Designing a minibinder for a TfoX/Sxy family protein

Our target is a TfoX/Sxy family protein from Algiphilus sp., or possibly one domain of it: MNADLQFAQLVADQLSEWAPIRPRRMFGGVGLFREGRMFALVYDGALYFKCNAQNAAAFDAVQAPAFCYHRQGRTIALSYRQAPEAAIDDADDLRGWADHAWRAALSKSHDTN

Our starting binder has 82 residues: MPGLSPAERRAALREALRAFREVVREAERLGPRDRELLVMPFLLETDEGQAFLSYVFENARDPGAAYSGDPFIRAYREVVRQ

The predicted pose of the binder on its target:
């Protein structure tokens, strides 16, 4: 049984009034897709939302950890930040975070060029 | 994405497939555990990776499970089946 998939399904159900959300298994986690575009992921029991300069301050205010990979002896922080635990229990709050993540997912990758 | 012609979108999609295959090839040389360390950042942090994911998940209900003649879905399936 994939606990991350079950958690991702719960998150998708909580967001159902905001948009149809499709959880999809990916490698070691579960991606959350809206309209075919990934805006969040569940990994090792935690929910992460896509971030950019527009929403980073909100995550910084609650000291939300970045999703990280180790690569070549370095830690690589990806553009996803852990959702506050309180938001998971409050569908309206969760929807607000998801909307900011969706807007970040729609923006271009600025620093990769 | 706004501002791209249909021809530009097709070219961007072909580049996304090429880039994905390159990352997968490099990841295979590093070993199975290292595959996710290269492929996930590509998919999550690059415009090519996002284009690849969007195409695959818009064009397949379960892209990791079923055989497909579509080269994007096939490439994705090969990675997730391992």
């Amino acid at each position: 049984m994939n606990a991350d998939l079950q958690f991702a399904q719960l998150v998708a159900d909580q967001l159902s009034e905001w948009a149809p959300i499709r959880p999809r298994r990916m490698f070691g986690g579960v991606g959350l897709f809206r309209e075919g575009r990934m805006f969040a992921l569940v990994y090792d029991g935690a929910l992460y939302f896509k971030c950019n300069a527009q929403n980073a301050a909100a995550f910084d205010a609650v000291q939300a950890p970045a999703f990280c990979y180790h690569r070549q002896g370095r830690t690589i922080a990806l553009s996803y930040r852990q959702a506050p635990e309180a938001a998971i229990d409050d569908a309206d709050d969760l929807r607000g975070w998801a909307d900011h993540a969706w807007r970040a997912a729609l923006s271009k990758s600025h620093d990769t060029n | 994405m706004p501002g791209l012609s249909p021809a530009e979108r097709r070219a961007a999609l072909r580049e996304a497939l090429r880039a994905f295959r390159e990352v997968v090839r490099e990841a295979e040389r590093l070993g199975p555990r290292d595959r996710e360390l290269l492929v996930m950042p590509f998919l999550l942090e690059t415009d090519e990776g996002q284009a690849f994911l969007s195409y695959v998940f818009e064009n397949a209900r379960d892209p990791g499970a079923a055989y497909s003649g579509d080269p994007f879905i096939r490439a994705y399936r090969e990675v997730v089946r391992q």

The site is a set of target strands and their adjoining loops. The binder's second helix lies against the target's Phe27, Tyr69 and Leu78, and its third helix covers the target's Met26, Phe33 and Met38. Its fourth helix also reaches the target's Phe27.

Every structure and every change in binding here is predicted, and none is measured. Each trial makes substitutions in the best binder so far, which we call the current lead.

Trial 1. If we change Glu45 to Lys and Arg61 to Leu, binding is predicted to weaken greatly. In the second helix, the binder's Glu45 rests against the target's Leu78 and hydrogen-bonds to both the side chain and backbone of the target's Ser79. The binder's Arg61, in a loop, only grazes the target's Arg24. The variant cannot be placed reliably, so we have no new contacts to inspect. Lysine cannot accept hydrogen bonds as glutamate does, which is a plausible cause, though the two substitutions are not separated.

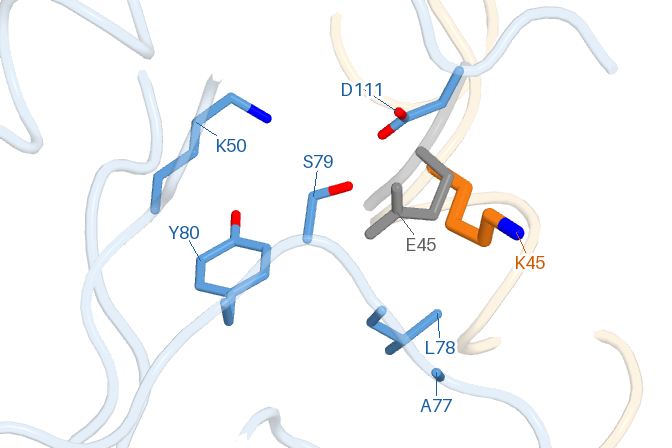
Glu45 to Lys near the target's Lys50, Leu78 and Ser79, with the old side chain gray, the new one orange and target residues blue. These views use one predicted model apiece and draw its polar contacts as dashes; the text counts only contacts that most of the models share.

Trial 2. The variant with Glu36 to Ala and Val79 to Ile, built from the current lead, is predicted to be the weaker binder. Both positions, in the second and fourth helices respectively, still touch the target's Phe27, and the alanine also meets the target's Tyr69. Farther away, the binder's Phe57 gains contacts, while its Asp47 loses a hydrogen bond to the backbone of the target's Ser109. These mixed changes do not clearly explain the decline.

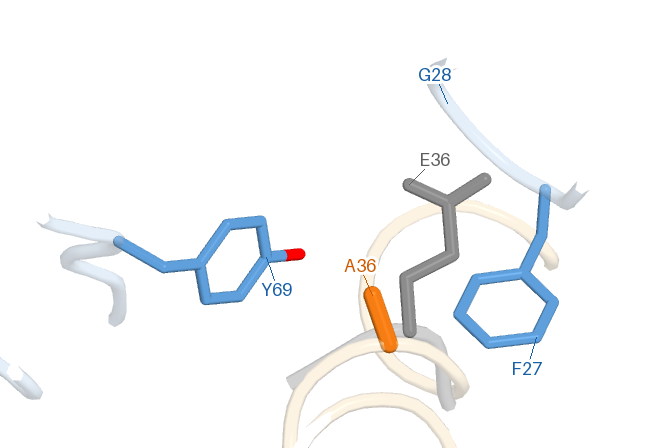
Glu36 to Ala, beside the target's Phe27, Gly28 and Tyr69.

Trial 3. Set against the current lead, the variant with Leu53 to Tyr and Arg61 to Ile is a weaker binder in the prediction. Leu53, in the binder's third helix, sits among the target's Met26, Phe33 and Met38. Tyrosine keeps the first two but loses Met38, and the isoleucine makes no lasting contact. The binder shifts, and its Phe57 leaves the target's Phe33. A larger ring with a polar tip may fit this hydrophobic patch poorly, although losing the arginine could also contribute.

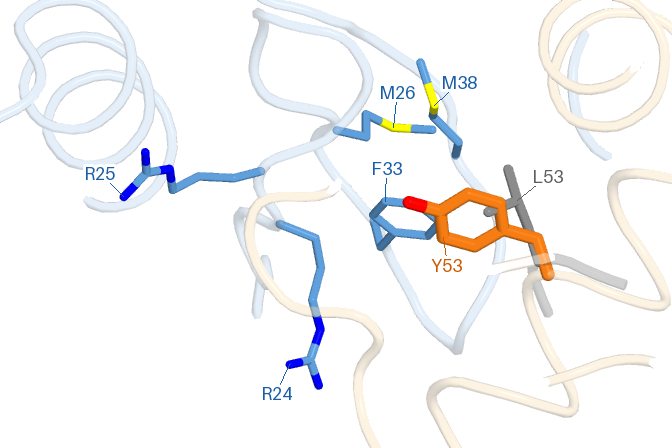
Leu53 to Tyr, with the target's Met26, Phe33 and Met38.

Trial 4. For Asp47 to Glu with Phe57 to Trp, the predicted binding outlook is negative. Both lie in the third helix. Tryptophan touches the target's Arg24 and Phe33 just as phenylalanine does, so its extra bulk finds no new partner. Glutamate, one carbon longer than aspartate, trades the hydrogen bond to the target's Ser109 for contact with its Lys108. The binder's Leu44 also loses a backbone hydrogen bond to the target's Lys50. Those lost bonds may account for the cost.

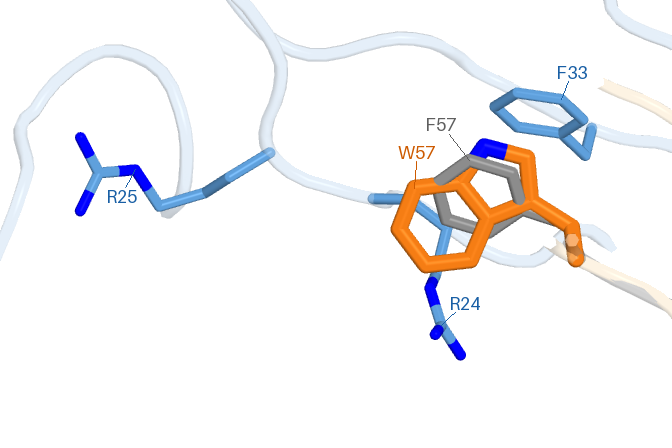
Phe57 to Trp, beside the target's Arg24, Arg25 and Phe33.

Trial 5. Under Leu38 to Val and Leu44 to Glu, the interface is expected to become much weaker. Both leucines belong to the second helix: Leu38 leans on the target's Arg71, and Leu44 nestles against the target's Met38 and Tyr80. The variant has no dependable bound arrangement. Burying a carboxylate among nonpolar side chains is costly, so glutamate is the likelier culprit, but we cannot clear the valine.

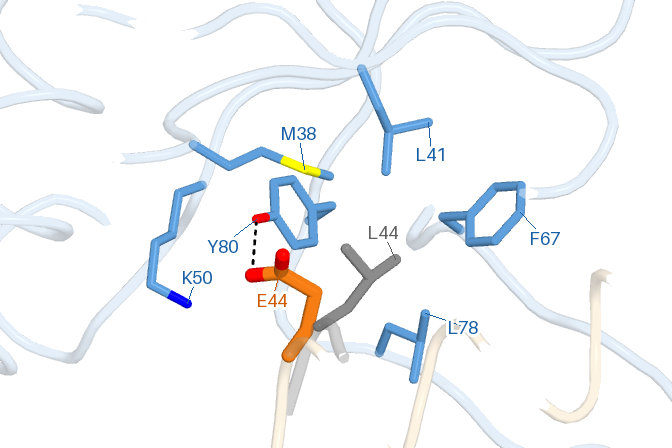
Leu44 to Glu, among the target's Met38, Leu41, Lys50 and Tyr80.

Trial 6. If we change Arg33 to Gly and Gly69 to Ala, binding is predicted to improve. Neither original residue holds a steady contact. Now the binder's Gly33, in the second helix, makes a backbone hydrogen bond to the target's Arg71, and its Ala69, in the fourth, brushes the target's Phe27. The binder shifts, so that its Glu36 forms a salt bridge with the target's Arg71 and its Leu37 exchanges the target's Tyr69 for Ile76. Removing arginine may ease repulsion between positive charges, and alanine may steady its helix. We carry both substitutions forward without knowing their separate effects.

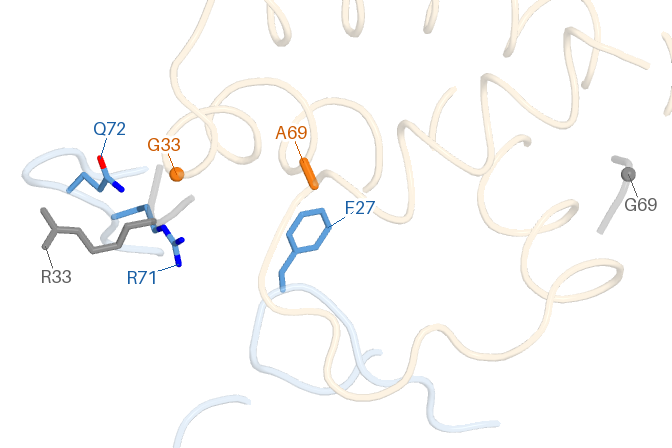
Arg33 to Gly and Gly69 to Ala, with the target's Phe27, Arg71 and Gln72.

Trial 7. Built from this new lead, the Arg81 to Ala variant is predicted to be the stronger binder. At this fourth-helix position, neither side chain has a lasting contact with the target. The one gain is elsewhere, between the binder's Met40 and the target's Leu78. The effect appears indirect, and the contacts do not tell us how it arises. Ala81 joins the current lead.

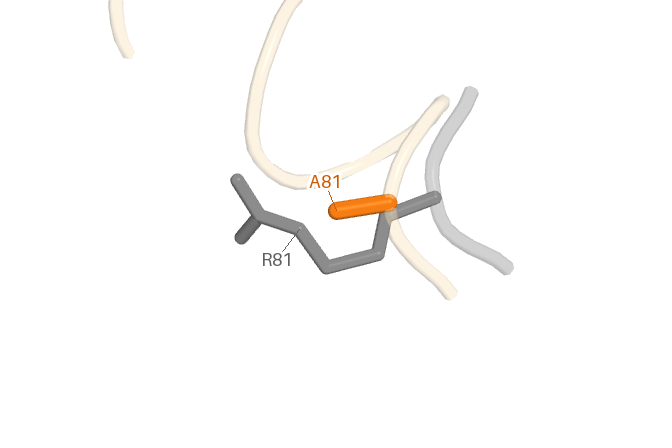
Arg81 to Ala, with no target residue close enough to be drawn.

Trial 8. The Ala69 to Arg variant, set against the current lead, is computed to be a much weaker binder. Alanine's light touch on the target's Phe27 disappears, and arginine finds no steady partner. The binder moves, gaining hydrogen bonds to the target's Lys50 and Ser109, but its Leu37 loses the target's Arg74 and Ile76, and its Met40 loses the target's Leu78. A long, charged side chain probably cannot fit here without disturbing that packing.

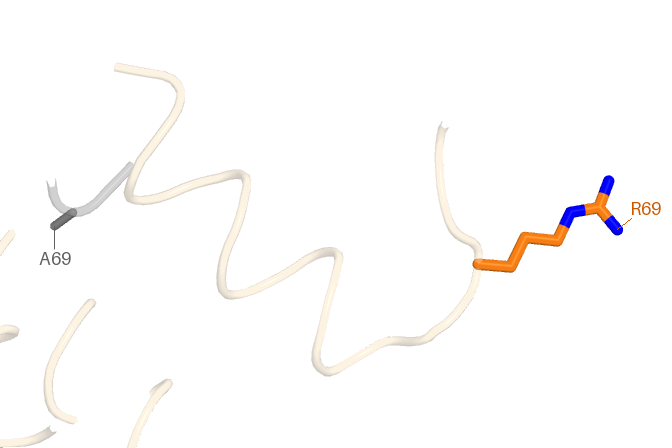
Ala69 to Arg, with the old binder laid onto the new pose and no target residue near enough to draw.

Trial 9. For Gly33 to Ala with Glu45 to Met, the computed outlook is weaker binding. Glycine only grazes the target's Arg71 in the current lead, whereas alanine makes a backbone hydrogen bond to it. Methionine keeps contact with the target's Leu78 but gives up glutamate's salt bridge to the target's Lys50 and its hydrogen bonds to Ser79. As in the first trial, losing the carboxylate looks responsible, though again a second substitution comes with it.

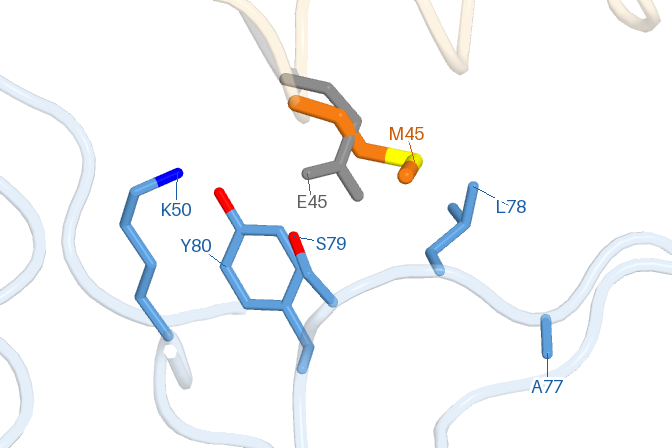
Glu45 to Met, near the target's Lys50, Leu78 and Ser79.

Trial 10. Under Leu44 to Phe and Asp47 to Asn, the modelled interface is about as strong as before. Leucine touches only the target's Met38 in the current lead, while phenylalanine adds the target's Met26, Phe27, Leu41, Leu78 and Tyr80. Asparagine, however, turns a salt bridge with the target's Arg37 into a hydrogen bond, and the binder's Met40 loses the target's Leu78. Gains and losses may cancel, so more contacts need not mean a better design. We keep the current lead.

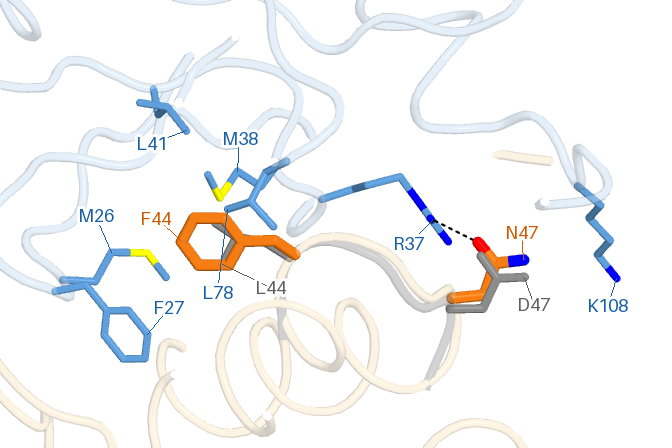
Leu44 to Phe and Asp47 to Asn, with the target's Met26, Phe27, Arg37, Met38, Leu41 and Leu78.

Trial 11. If we change Pro41 to Ala and Pro71 to Asp, binding is predicted to improve greatly. The binder's Pro41 rests on the target's Ile76, whereas alanine only skims that residue and the nearby Leu78. Binder position 71 has no steady contact before or after. Along the second helix, the binder's Gly33 gains a backbone hydrogen bond to the target's Gln72, its Leu37 meets the target's Arg71, and its Met40 reaches the target's Phe67. Salt bridges to the target's Lys50 and Arg37 are lost. Proline lacks the backbone hydrogen that helices use for bonding, so replacing it may let the second or fourth helix settle better. Both substitutions go forward, and the credit stays with the pair.

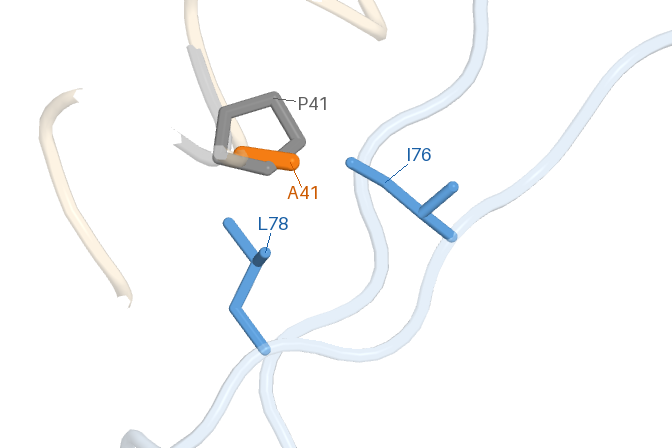
Pro41 to Ala, beside the target's Ile76 and Leu78.

Trial 12. The variant with Leu44 to Val and Phe72 to Tyr, built from the current lead, is predicted to be much the weaker binder. Valine still touches the target's Met38 and Tyr80, but the backbone hydrogen bond to the target's Lys50 is gone. In the fourth helix, the binder's Phe72 spans the target's Met26 and Phe27, and tyrosine keeps only Phe27. Valine is shorter than leucine and less suited to a helix, while tyrosine brings a hydroxyl to a nonpolar surface. Either could do harm.

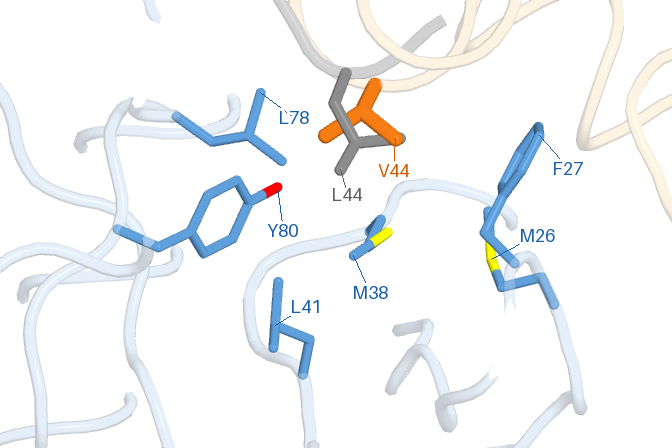
Leu44 to Val, among the target's Met38, Leu41, Leu78 and Tyr80.

Trial 13. Set against the current lead, the Leu43 to Tyr variant is expected to be a far weaker binder. Both side chains reach from the second helix to the target's Phe27. The losses appear in the third helix, where the binder's Gln50 stops packing against the target's Arg37 and Met38, and its Glu58 leaves the target's Gly36. A new backbone hydrogen bond from the binder's Pro63 to the target's Arg24 does not compensate. The bulkier ring may push neighboring parts of the binder out of place.

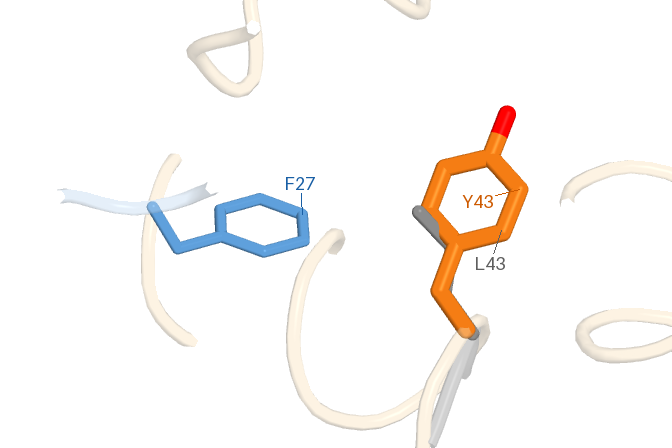
Leu43 to Tyr, next to the target's Phe27.

Trial 14. For Phe72 to Tyr alone, the predicted binding outlook is negative. Again the ring keeps the target's Phe27 and loses its Met26, and the binder's Phe57 loses that methionine too. The added hydroxyl thus carries a cost of its own, probably because the patch is hydrophobic. The decline is smaller than in trial 12, which suggests that the valine there does further damage.

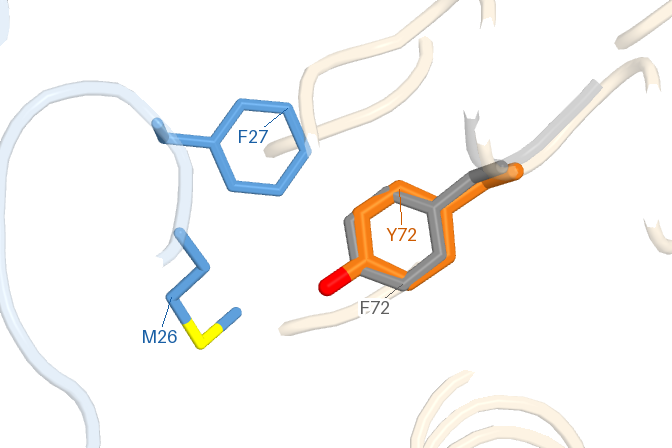
Phe72 to Tyr, with the target's Met26 and Phe27.

Trial 15. Under Tyr67 to Glu, the interface is predicted to become weaker. This binder loop residue pairs backbone to backbone with the target's Arg25 and Phe27. Glutamate lies against that arginine and forms a salt bridge with it, but only the backbone bond to Phe27 survives. The binder's Leu53, Phe57 and Ala66 also lose contacts. Tyrosine may hold the loop in a shape that is worth more than the new charge pair.

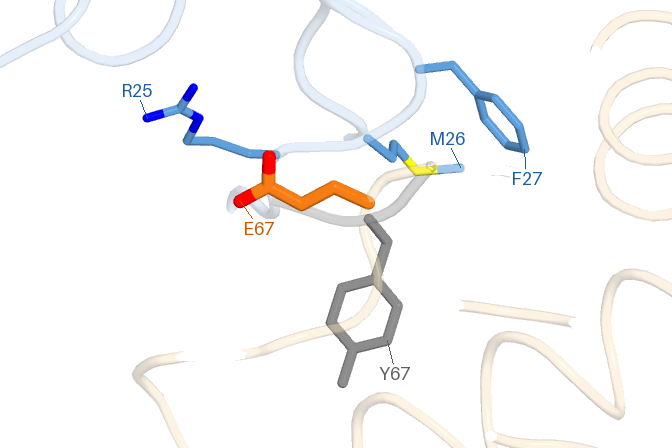
Tyr67 to Glu, alongside the target's Arg25, Met26 and Phe27.

Trial 16. If we change Asp34 to Tyr and Ala41 to Gln, binding is expected to stay about the same. In the second helix, tyrosine remains against the target's Arg74, with a hydrogen bond replacing aspartate's salt bridge. Glutamine, like alanine, only skims the target's Ile76 and Leu78. This hints that any benefit at binder position 41 comes from removing proline more than from being small. We keep neither substitution.

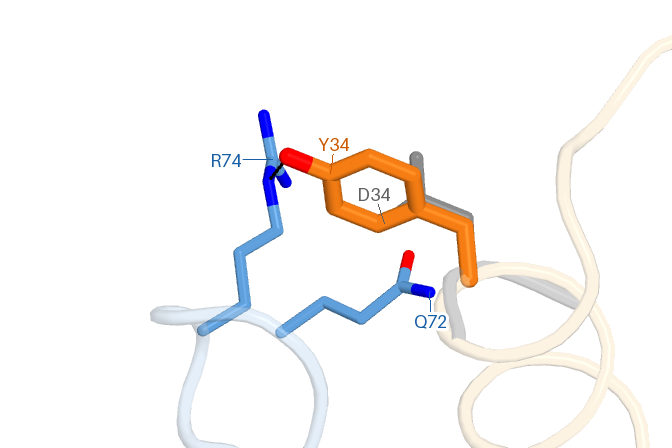
Asp34 to Tyr, near the target's Gln72 and Arg74.

The best design overall is the one from trial 11, predicted to bind far better than the start and with a confidently modelled interface. It carries Arg33 to Gly, Pro41 to Ala, Gly69 to Ala, Pro71 to Asp and Arg81 to Ala.

Here is its sequence: MPGLSPAERRAALREALRAFREVVREAERLGPGDRELLVMAFLLETDEGQAFLSYVFENARDPGAAYSADDFIRAYREVVAQ

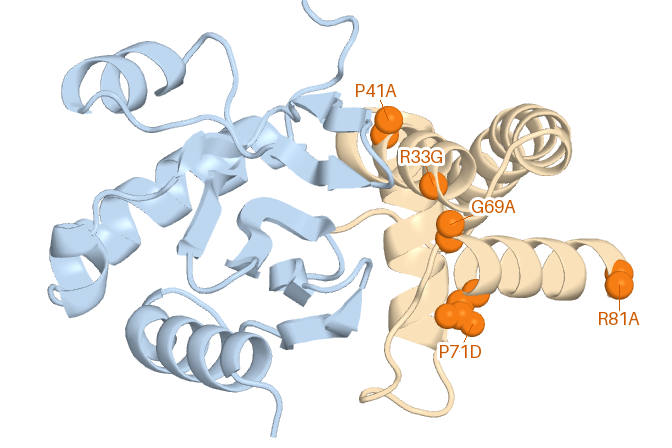
The whole final complex, with the target pale blue, the binder pale orange and the side chains that differ from the start as orange spheres.

So what does this target want? The predictions favor a closely fitted hydrophobic center. The binder's Leu37 and Met40 cover the region around the target's Tyr69, while its Leu43 and Phe72 meet the target's Phe27. Its Leu44, Leu53 and Phe57 cover the patch around the target's Met26, Phe33 and Met38. Binder position 44 appears to need a sizeable nonpolar side chain, either leucine or phenylalanine.

Around that center, the predictions favor the binder's Glu45 for hydrogen bonds to the target's Ser79, and its Tyr67 for backbone pairing. They also favor alanine at binder positions 69 and 81, glycine at 33, and replacing the prolines at 41 and 71, though those last three substitutions are supported only as members of pairs.

In the binder, the predictions argue most directly against tyrosine at 43 or 72, glutamate at 67 and arginine at 69. Paired trials also caution against glutamate or valine at 44, lysine or methionine at 45, and tyrosine at 53. Overall, they favor keeping the central side chains and adjusting the helices that present them.